Designing a minibinder against ribonuclease VapC

The starting design is a 73-residue minibinder that lays two helices against a mostly helical face of its target, the bacterial ribonuclease VapC.

Target sequence: MIGLDTNVLVRYLTQDDAKQAAAAARLVESLTSAEPGFVSHVVLVESAWVLESCYEADAARIATVVETLLRSESIRVERAEVVWRALRRFRDGKGDFSDVLVTELAAEAGCVAVYTFDRGAVKRSGMTLLA

Starting design: DKEKKRKKIKKYLKRFKRAFKFLLPYYRELKEEGEEEKVERLIRQKASFFGIIFGLDEEEVEELVEIALKEVL

Computed backbone of the complex, before any changes:
């Protein structure tokens, strides 16, 4: 099983930069269900941030990319059941995907609240404002 | 508008093909080995992710795939 770093994943998804995107494609295209690529929660969140900030992908497009990765037989997503729950909550209007994933991970760890300075995250994901 | 859509496709086609040029020898080798269906699947997968990221509709994605396949086939 081969770990996929954020750079490799983003190059594959966006086809940018040309040489690195081709190298990333060769690696990703060599993966099988017997020897899959591993995508951690850290890589998912970091990738989502890069796609939003550098490529102007909105939250819905990012969630669709994540779902497509989850459905790939050659990709193993870290604790995929948590990510599926985050996608369902996101599609029910529970904020953006990354904020919902943060909240789902905290709940799974037994946290009673997630504090934030971001007023939008309070409304969208059920976090608690620290003001 | 047709003109804005044509400019959008031309822009994204150019980007998609930049990396594709480095993959052509690999895809042609796979085709020679009888793996043509694999080549199509790989190209469709990349075009699908690309289309999601850049907001291309299903027709636009299919156009990317058709052009890419013609260069291999």
């Amino acid at each position: 099983m081969i770990g996929l770093d954020t750079n490799v994943l983003v190059r594959y998804l966006t086809q940018d930069d040309a040489k690195q995107a081709a190298a990333a494609a060769r690696l990703v295209e060599s993966l099988t269900s017997a020897e899959p690529g591993f995508v951690s929660h850290v890589v998912l969140v970091e990738s989502a941030w890069v796609l939003e900030s550098c490529y102007e992908a909105d939250a819905a497009r990012i969630a669709t990319v994540v779902e497509t990765l989850l459905r790939s037989e050659s990709i193993r997503v870290e604790r995929a059941e948590v990510v599926w729950r985050a996608l369902r909550r996101f599609r029910d209007g529970k904020g953006d995907f990354s904020d919902v994933l943060v909240t789902e991970l905290a709940a799974e760890a037994g946290c009673v609240a997630v504090y934030t300075f971001d007023r939008g995250a309070v409304k969208r994901s059920g976090m608690t404002l620290l003001a | 508008d047709k003109e804005k859509k044509r400019k959008k496709i031309k822009k994204y086609l150019k980007r998609f093909k930049r990396a594709f040029k480095f993959l052509l020898p690999y895809y042609r080798e796979l085709k020679e080995e009888g793996e043509e269906e694999k080549v199509e699947r790989l190209i469709r997968q990349k075009a699908s992710f690309f289309g999601i990221i850049f907001g291309l509709d299903e027709e636009e994605v299919e156009e990317l795939v058709e052009i890419a396949l013609k260069e291999v086939l």

All structures here are computed, and every verdict on binding comes from a prediction about the interface rather than a measurement.

On the binder's first helix, F16, A19, F22 and L23 follow the target from its loop residue Q15 to its helical R26, and Y27 hydrogen-bonds to target E29. On the second helix, L42 and K46 also meet that glutamate. Farther along, binder F49, F50, I52, I53 and F54 cover a largely nonpolar target patch that includes Y12, L13, T14, L51, Y55 and V65. This design is the first running best.

What does R15S+K46V do, given that binder R15 only grazes the target, while K46 rests against target Y12 and forms a salt bridge with target E29? The predicted loss is large, and the candidate cannot be reliably placed on the target. Valine lacks the reach and charge for the salt bridge, a plausible cause, though R15S may contribute.

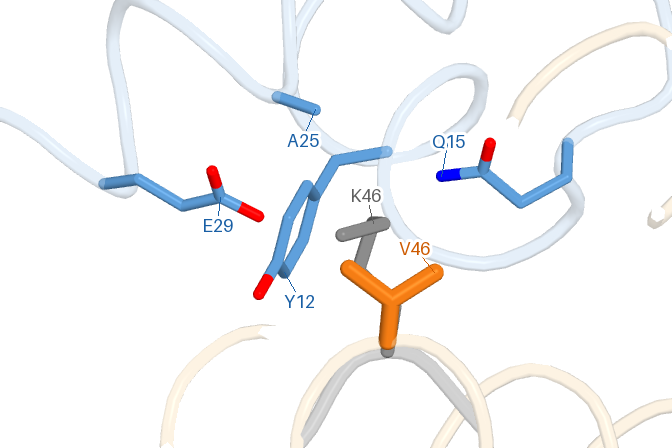
K46V is shown near target Y12, Q15, A25 and E29, with the old side chain gray, the new one orange and target residues blue. Throughout, dashed lines are the polar contacts of just the one model drawn; the text follows the consensus of the predictions, so the two can differ.

How does L23E+K46R fare, replacing a leucine that touches target A22, A25 and R26 along with the same bridging lysine? It is expected to hurt. Binder E23 keeps those neighbours and hydrogen-bonds to the backbone of target R26, but lies near the like charge of target E29. Binder R46 hydrogen-bonds to target Q15 and makes no salt bridge, so conserving a charge need not conserve its partner. Either replacement could be responsible.

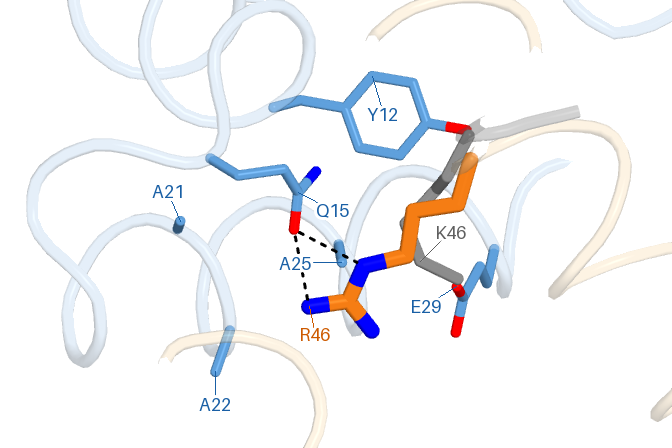
K46R is shown with target residues including Y12, Q15, A25 and E29.

What about K46Y+F54Q, which changes that lysine and a phenylalanine lying against target T14 and Y55? This pair is predicted to be very damaging. Binder Y46 hydrogen-bonds to target Q15 but cannot form a salt bridge, and Q54 only skims the surface. The new hydrogen bonding apparently fails to repay the lost charge pair, the lost aromatic packing, or both.

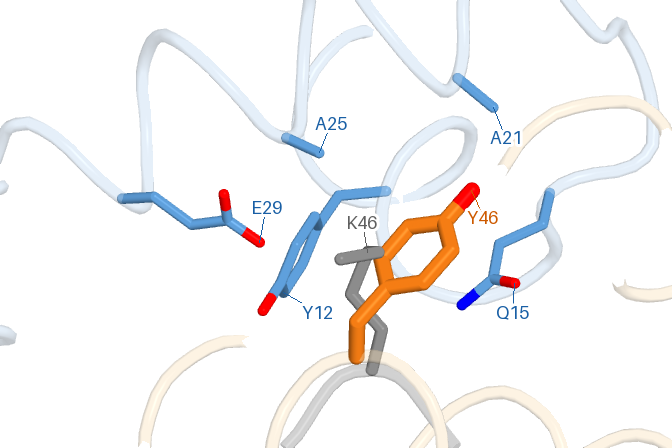
K46Y is shown with target Y12, Q15, A21, A25 and E29.

Binder Q45, on the second helix, just brushes target Y12, so what follows from Q45R? Affinity is expected to be sharply reduced. The arginine hydrogen-bonds to target S72 instead, a contact that does not explain so large a predicted loss.

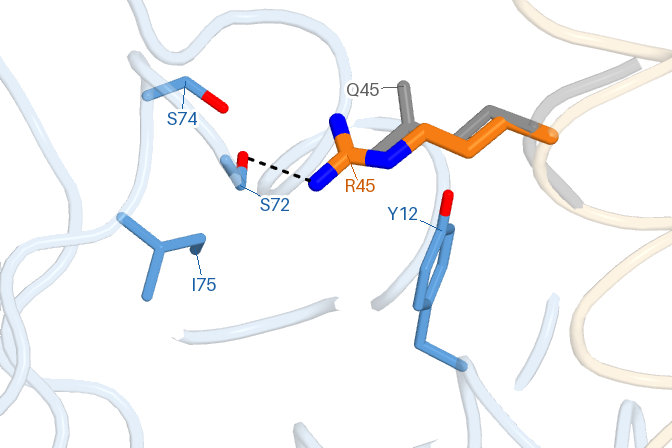
Q45R is shown with target Y12, S72, S74 and I75.

What happens with A19E+F50W, where the alanine sits against target A18 and A21 and the phenylalanine against target T14 and Q15? The candidate is expected to hurt binding badly, and no dependable bound arrangement emerges. Both side chains grow at sites already in contact, and one gains a charge, so crowding is a reasonable guess at either position.

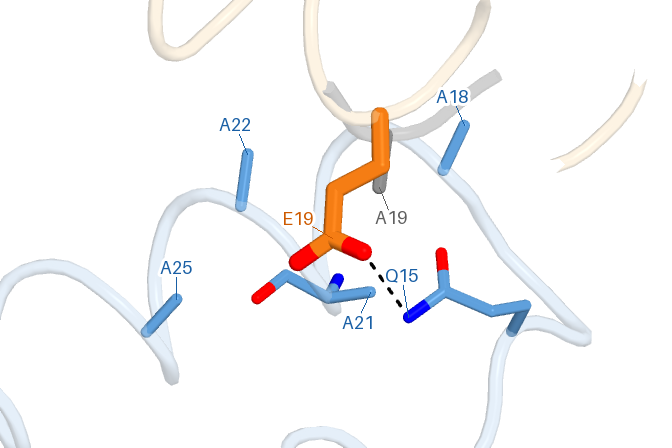
A19E is shown with target Q15, A18, A21, A22 and A25.

How does F50Y alone compare, at that same contact with the target's T14 and Q15? It is predicted to be tolerated, with about no change, and the starting design stays the running best. Tyrosine keeps both contacts, and binder K46 adds one with target Q15. The retained six-membered ring probably does the same job as before.

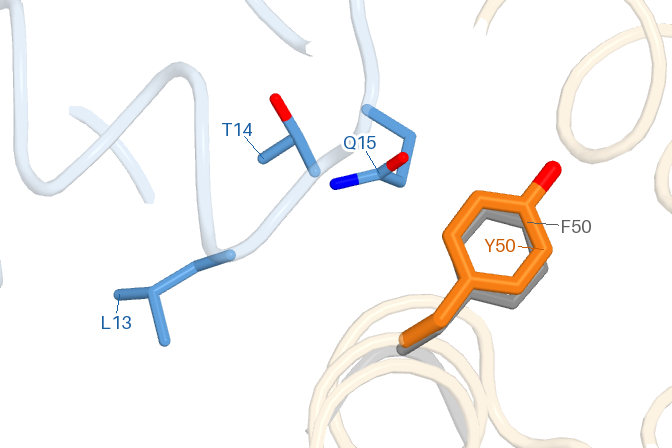
F50Y is shown with target L13, T14 and Q15.

Binder Y27 hydrogen-bonds to target E29 and binder K46 pairs with its charge, so what comes of Y27Q+K46A? The result is a large predicted loss, with the binder's position left uncertain. Changing two partners of the glutamate together may remove an anchor, although their separate shares are unknown.

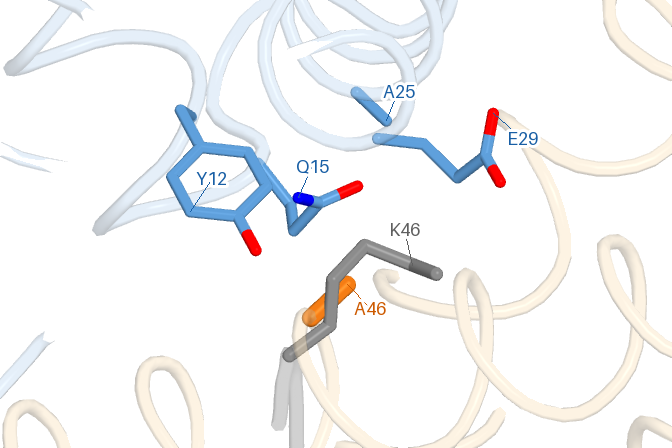
K46A is shown with target Y12, Q15, A25 and E29.

What is the effect of Y26R+I53V, when the tyrosine lightly meets target R26 and E29 and the isoleucine nestles among target L13, L51 and V65? It is expected to enhance affinity, and this candidate becomes the running best, carrying both replacements forward. Binder V53 gives up target V65 but keeps the two leucines and a backbone hydrogen bond to target R61. Binder R26 finds no lasting partner, while K46 gains contact with target Q15. These contacts offer no clear explanation, and neither replacement can be credited alone.

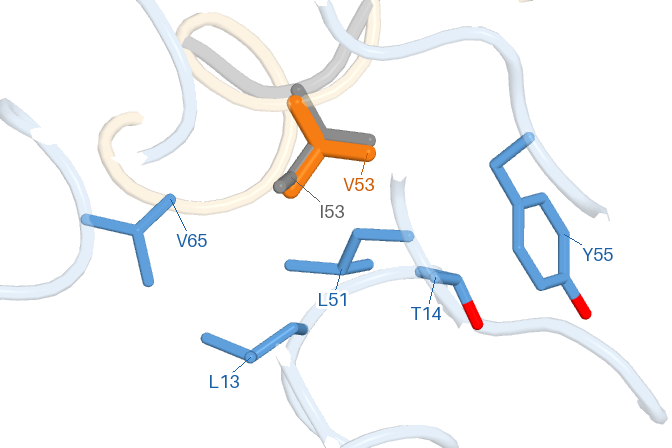
I53V is shown with target L13, T14, L51, Y55 and V65.

Next door, binder I52 lies against target R61, T64 and V65, so how does I52Y fare? It is predicted to be highly damaging. The tyrosine touches target T64 and T68, leaving the other two behind, and distant binder A19 trades target Q15 for A21. The ring may be too bulky for the site, shifting the whole binder.

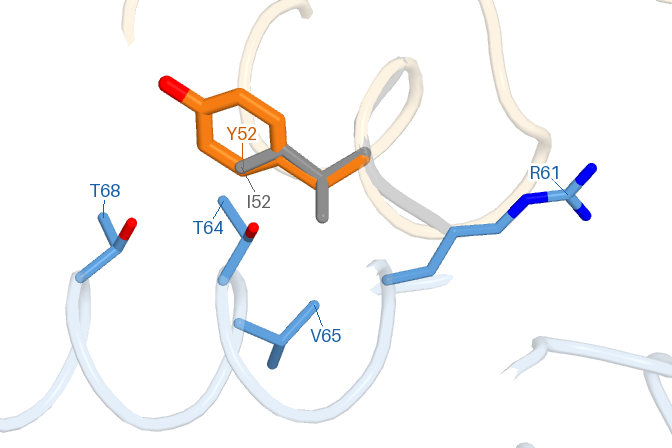
I52Y is shown with target R61, T64, V65 and T68.

What does Y27N do by itself, replacing the ring that leans on target E29 and hydrogen-bonds to it? A large loss is predicted. Asparagine holds no consistent contact with the target, and binder R26 now sits against the like-charged target R26. Although asparagine can form hydrogen bonds, it is probably too short to make this one.

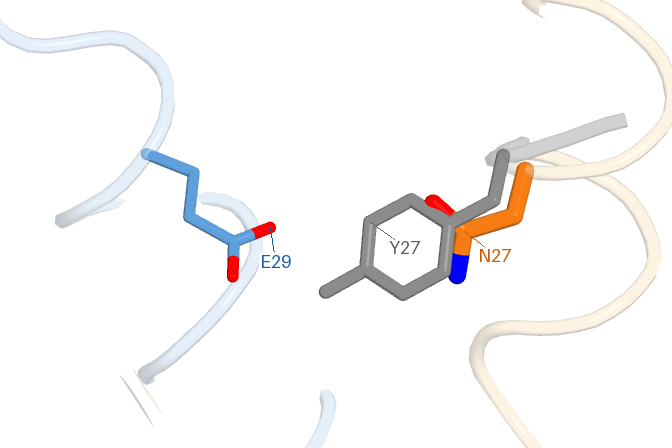
Y27N is shown with target E29.

How does L23E fare alone on the running best, where the leucine still touches target A22, A25 and R26? It is predicted to be advantageous, and joins Y26R+I53V in a new running best. Binder E23 keeps only target A22 of those neighbours and sits near the negative target E29, which looks unpromising. However, binder R26 now lies against target R26 and forms a salt bridge with target E29, while binder Q45 hydrogen-bonds to target Y12. The benefit may be indirect, with the glutamate helping to position the arginine one turn away. The earlier candidate with L23E lacked that arginine and carried K46R, which could explain its different outcome.

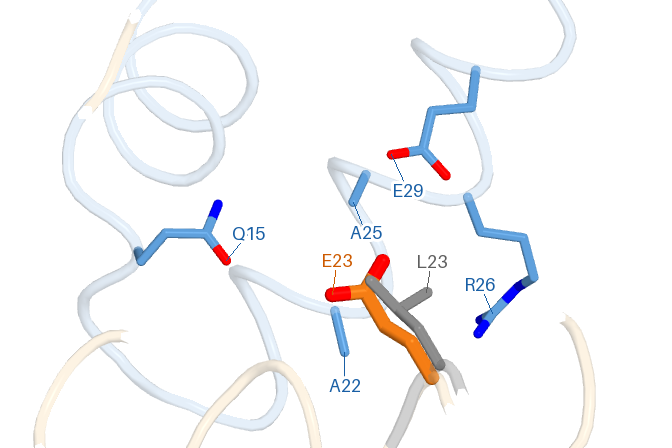
L23E is shown with target Q15, A22, A25, R26 and E29.

What follows from R18F+F22Y, where the arginine hardly reaches target A18 and the phenylalanine covers target A18, K19 and A22? The pair is expected to reduce affinity greatly. Yet binder F18 settles against target A18, Y22 keeps the old ring's neighbours, and binder R15 gains a salt bridge with target D16. The contacts do not account for this outcome.

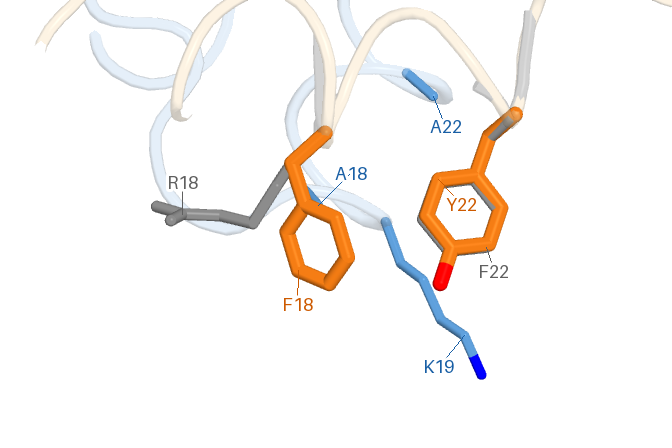
R18F and F22Y are shown with target A18, K19 and A22.

In the running best, binder A19 touches target Q15 and A18, so what does A19S bring? It is expected to hurt. Serine stays against target A18 and hydrogen-bonds to target Q15, but binder F16 loses its contact with that glutamine. The hydroxyl may disturb packing that is worth more than the new bond.

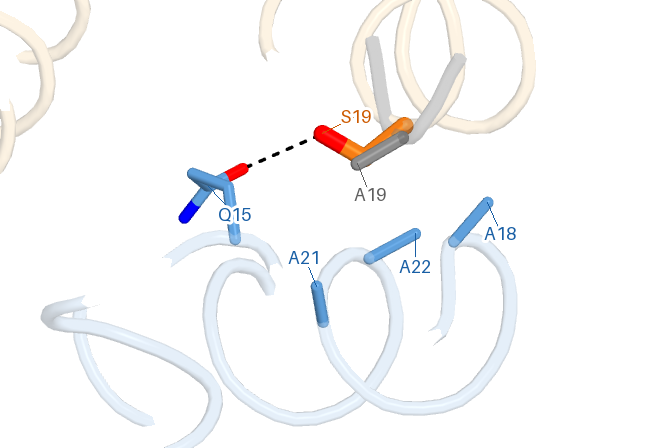
A19S is shown with target Q15, A18, A21 and A22.

What happens when R26I replaces the binder arginine that lies along target R26 and pairs with target E29? The predicted loss is severe, and the model finds no trustworthy placement. Isoleucine cannot keep the salt bridge, and it may leave the negative charges of binder E23 and target E29 facing each other with less compensation.

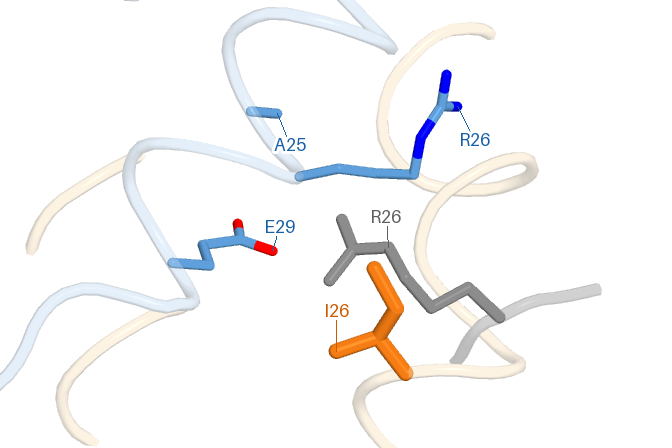
R26I is shown with target A25, R26 and E29.

How does R15Y+F50L fare, given the arginine's faint contact with target T14, Q15, D16 and Y55 and the phenylalanine's closer fit against the first two? It is predicted to be strongly damaging, again without a convincing bound structure. Leucine is nonpolar but lacks a flat ring, which may matter here, though R15Y could also be at fault.

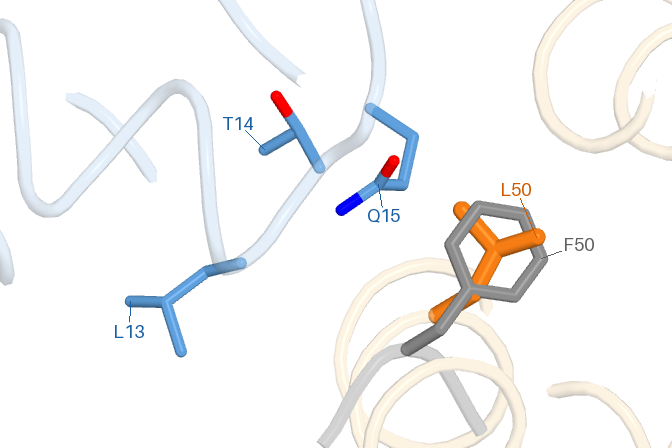
F50L is shown with target L13, T14 and Q15.

What does F50Q do alone, putting an amide where the ring meets target T14 and Q15? It is expected to hurt a great deal. Glutamine keeps only target Q15, and packing is lost elsewhere, between binder F16, Y27 and F49 and target Q15, E29 and L69 respectively. The ring seems to help seat both helices.

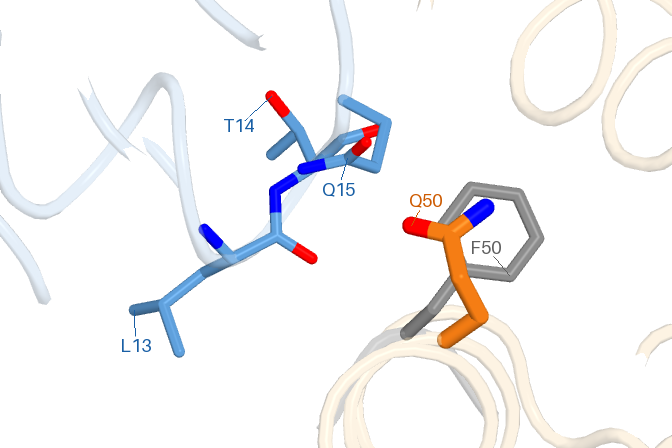
F50Q is shown with target L13, T14 and Q15.

The best design overall is L23E+Y26R+I53V. Its interface is confidently modelled, and it is predicted to bind better than the starting design.

Final design: DKEKKRKKIKKYLKRFKRAFKFELPRYRELKEEGEEEKVERLIRQKASFFGIVFGLDEEEVEELVEIALKEVL

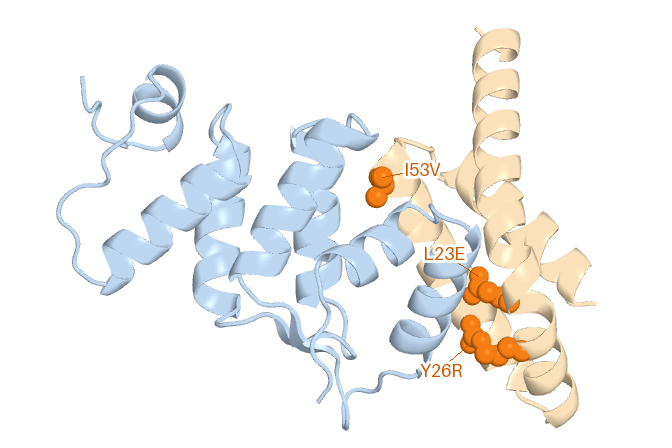
The whole final complex is shown with the target pale blue, the binder pale orange and the side chains changed by L23E+Y26R+I53V as orange spheres.

The predictions favor a binder that surrounds target E29 with long partners: lysine at 46, tyrosine at 27 and arginine at 26. Glutamate at binder position 23 is favored in that company. Against the target's T14 to A22 stretch, they favor a small alanine at binder position 19 and phenylalanine or tyrosine at 50, with binder F16 and F22 retained. Over the nonpolar patch, the favored design uses aromatic F49 and F54, isoleucine at 52 and a compact valine at 53.

The predictions argue against removing the partners of target E29, and against serine at binder position 19, arginine at 45, glutamine at 50, tyrosine at 52 and the pair R18F+F22Y. An added hydrogen bond or salt bridge does not by itself bring a predicted gain, so each replacement is best judged by what happens across the whole interface.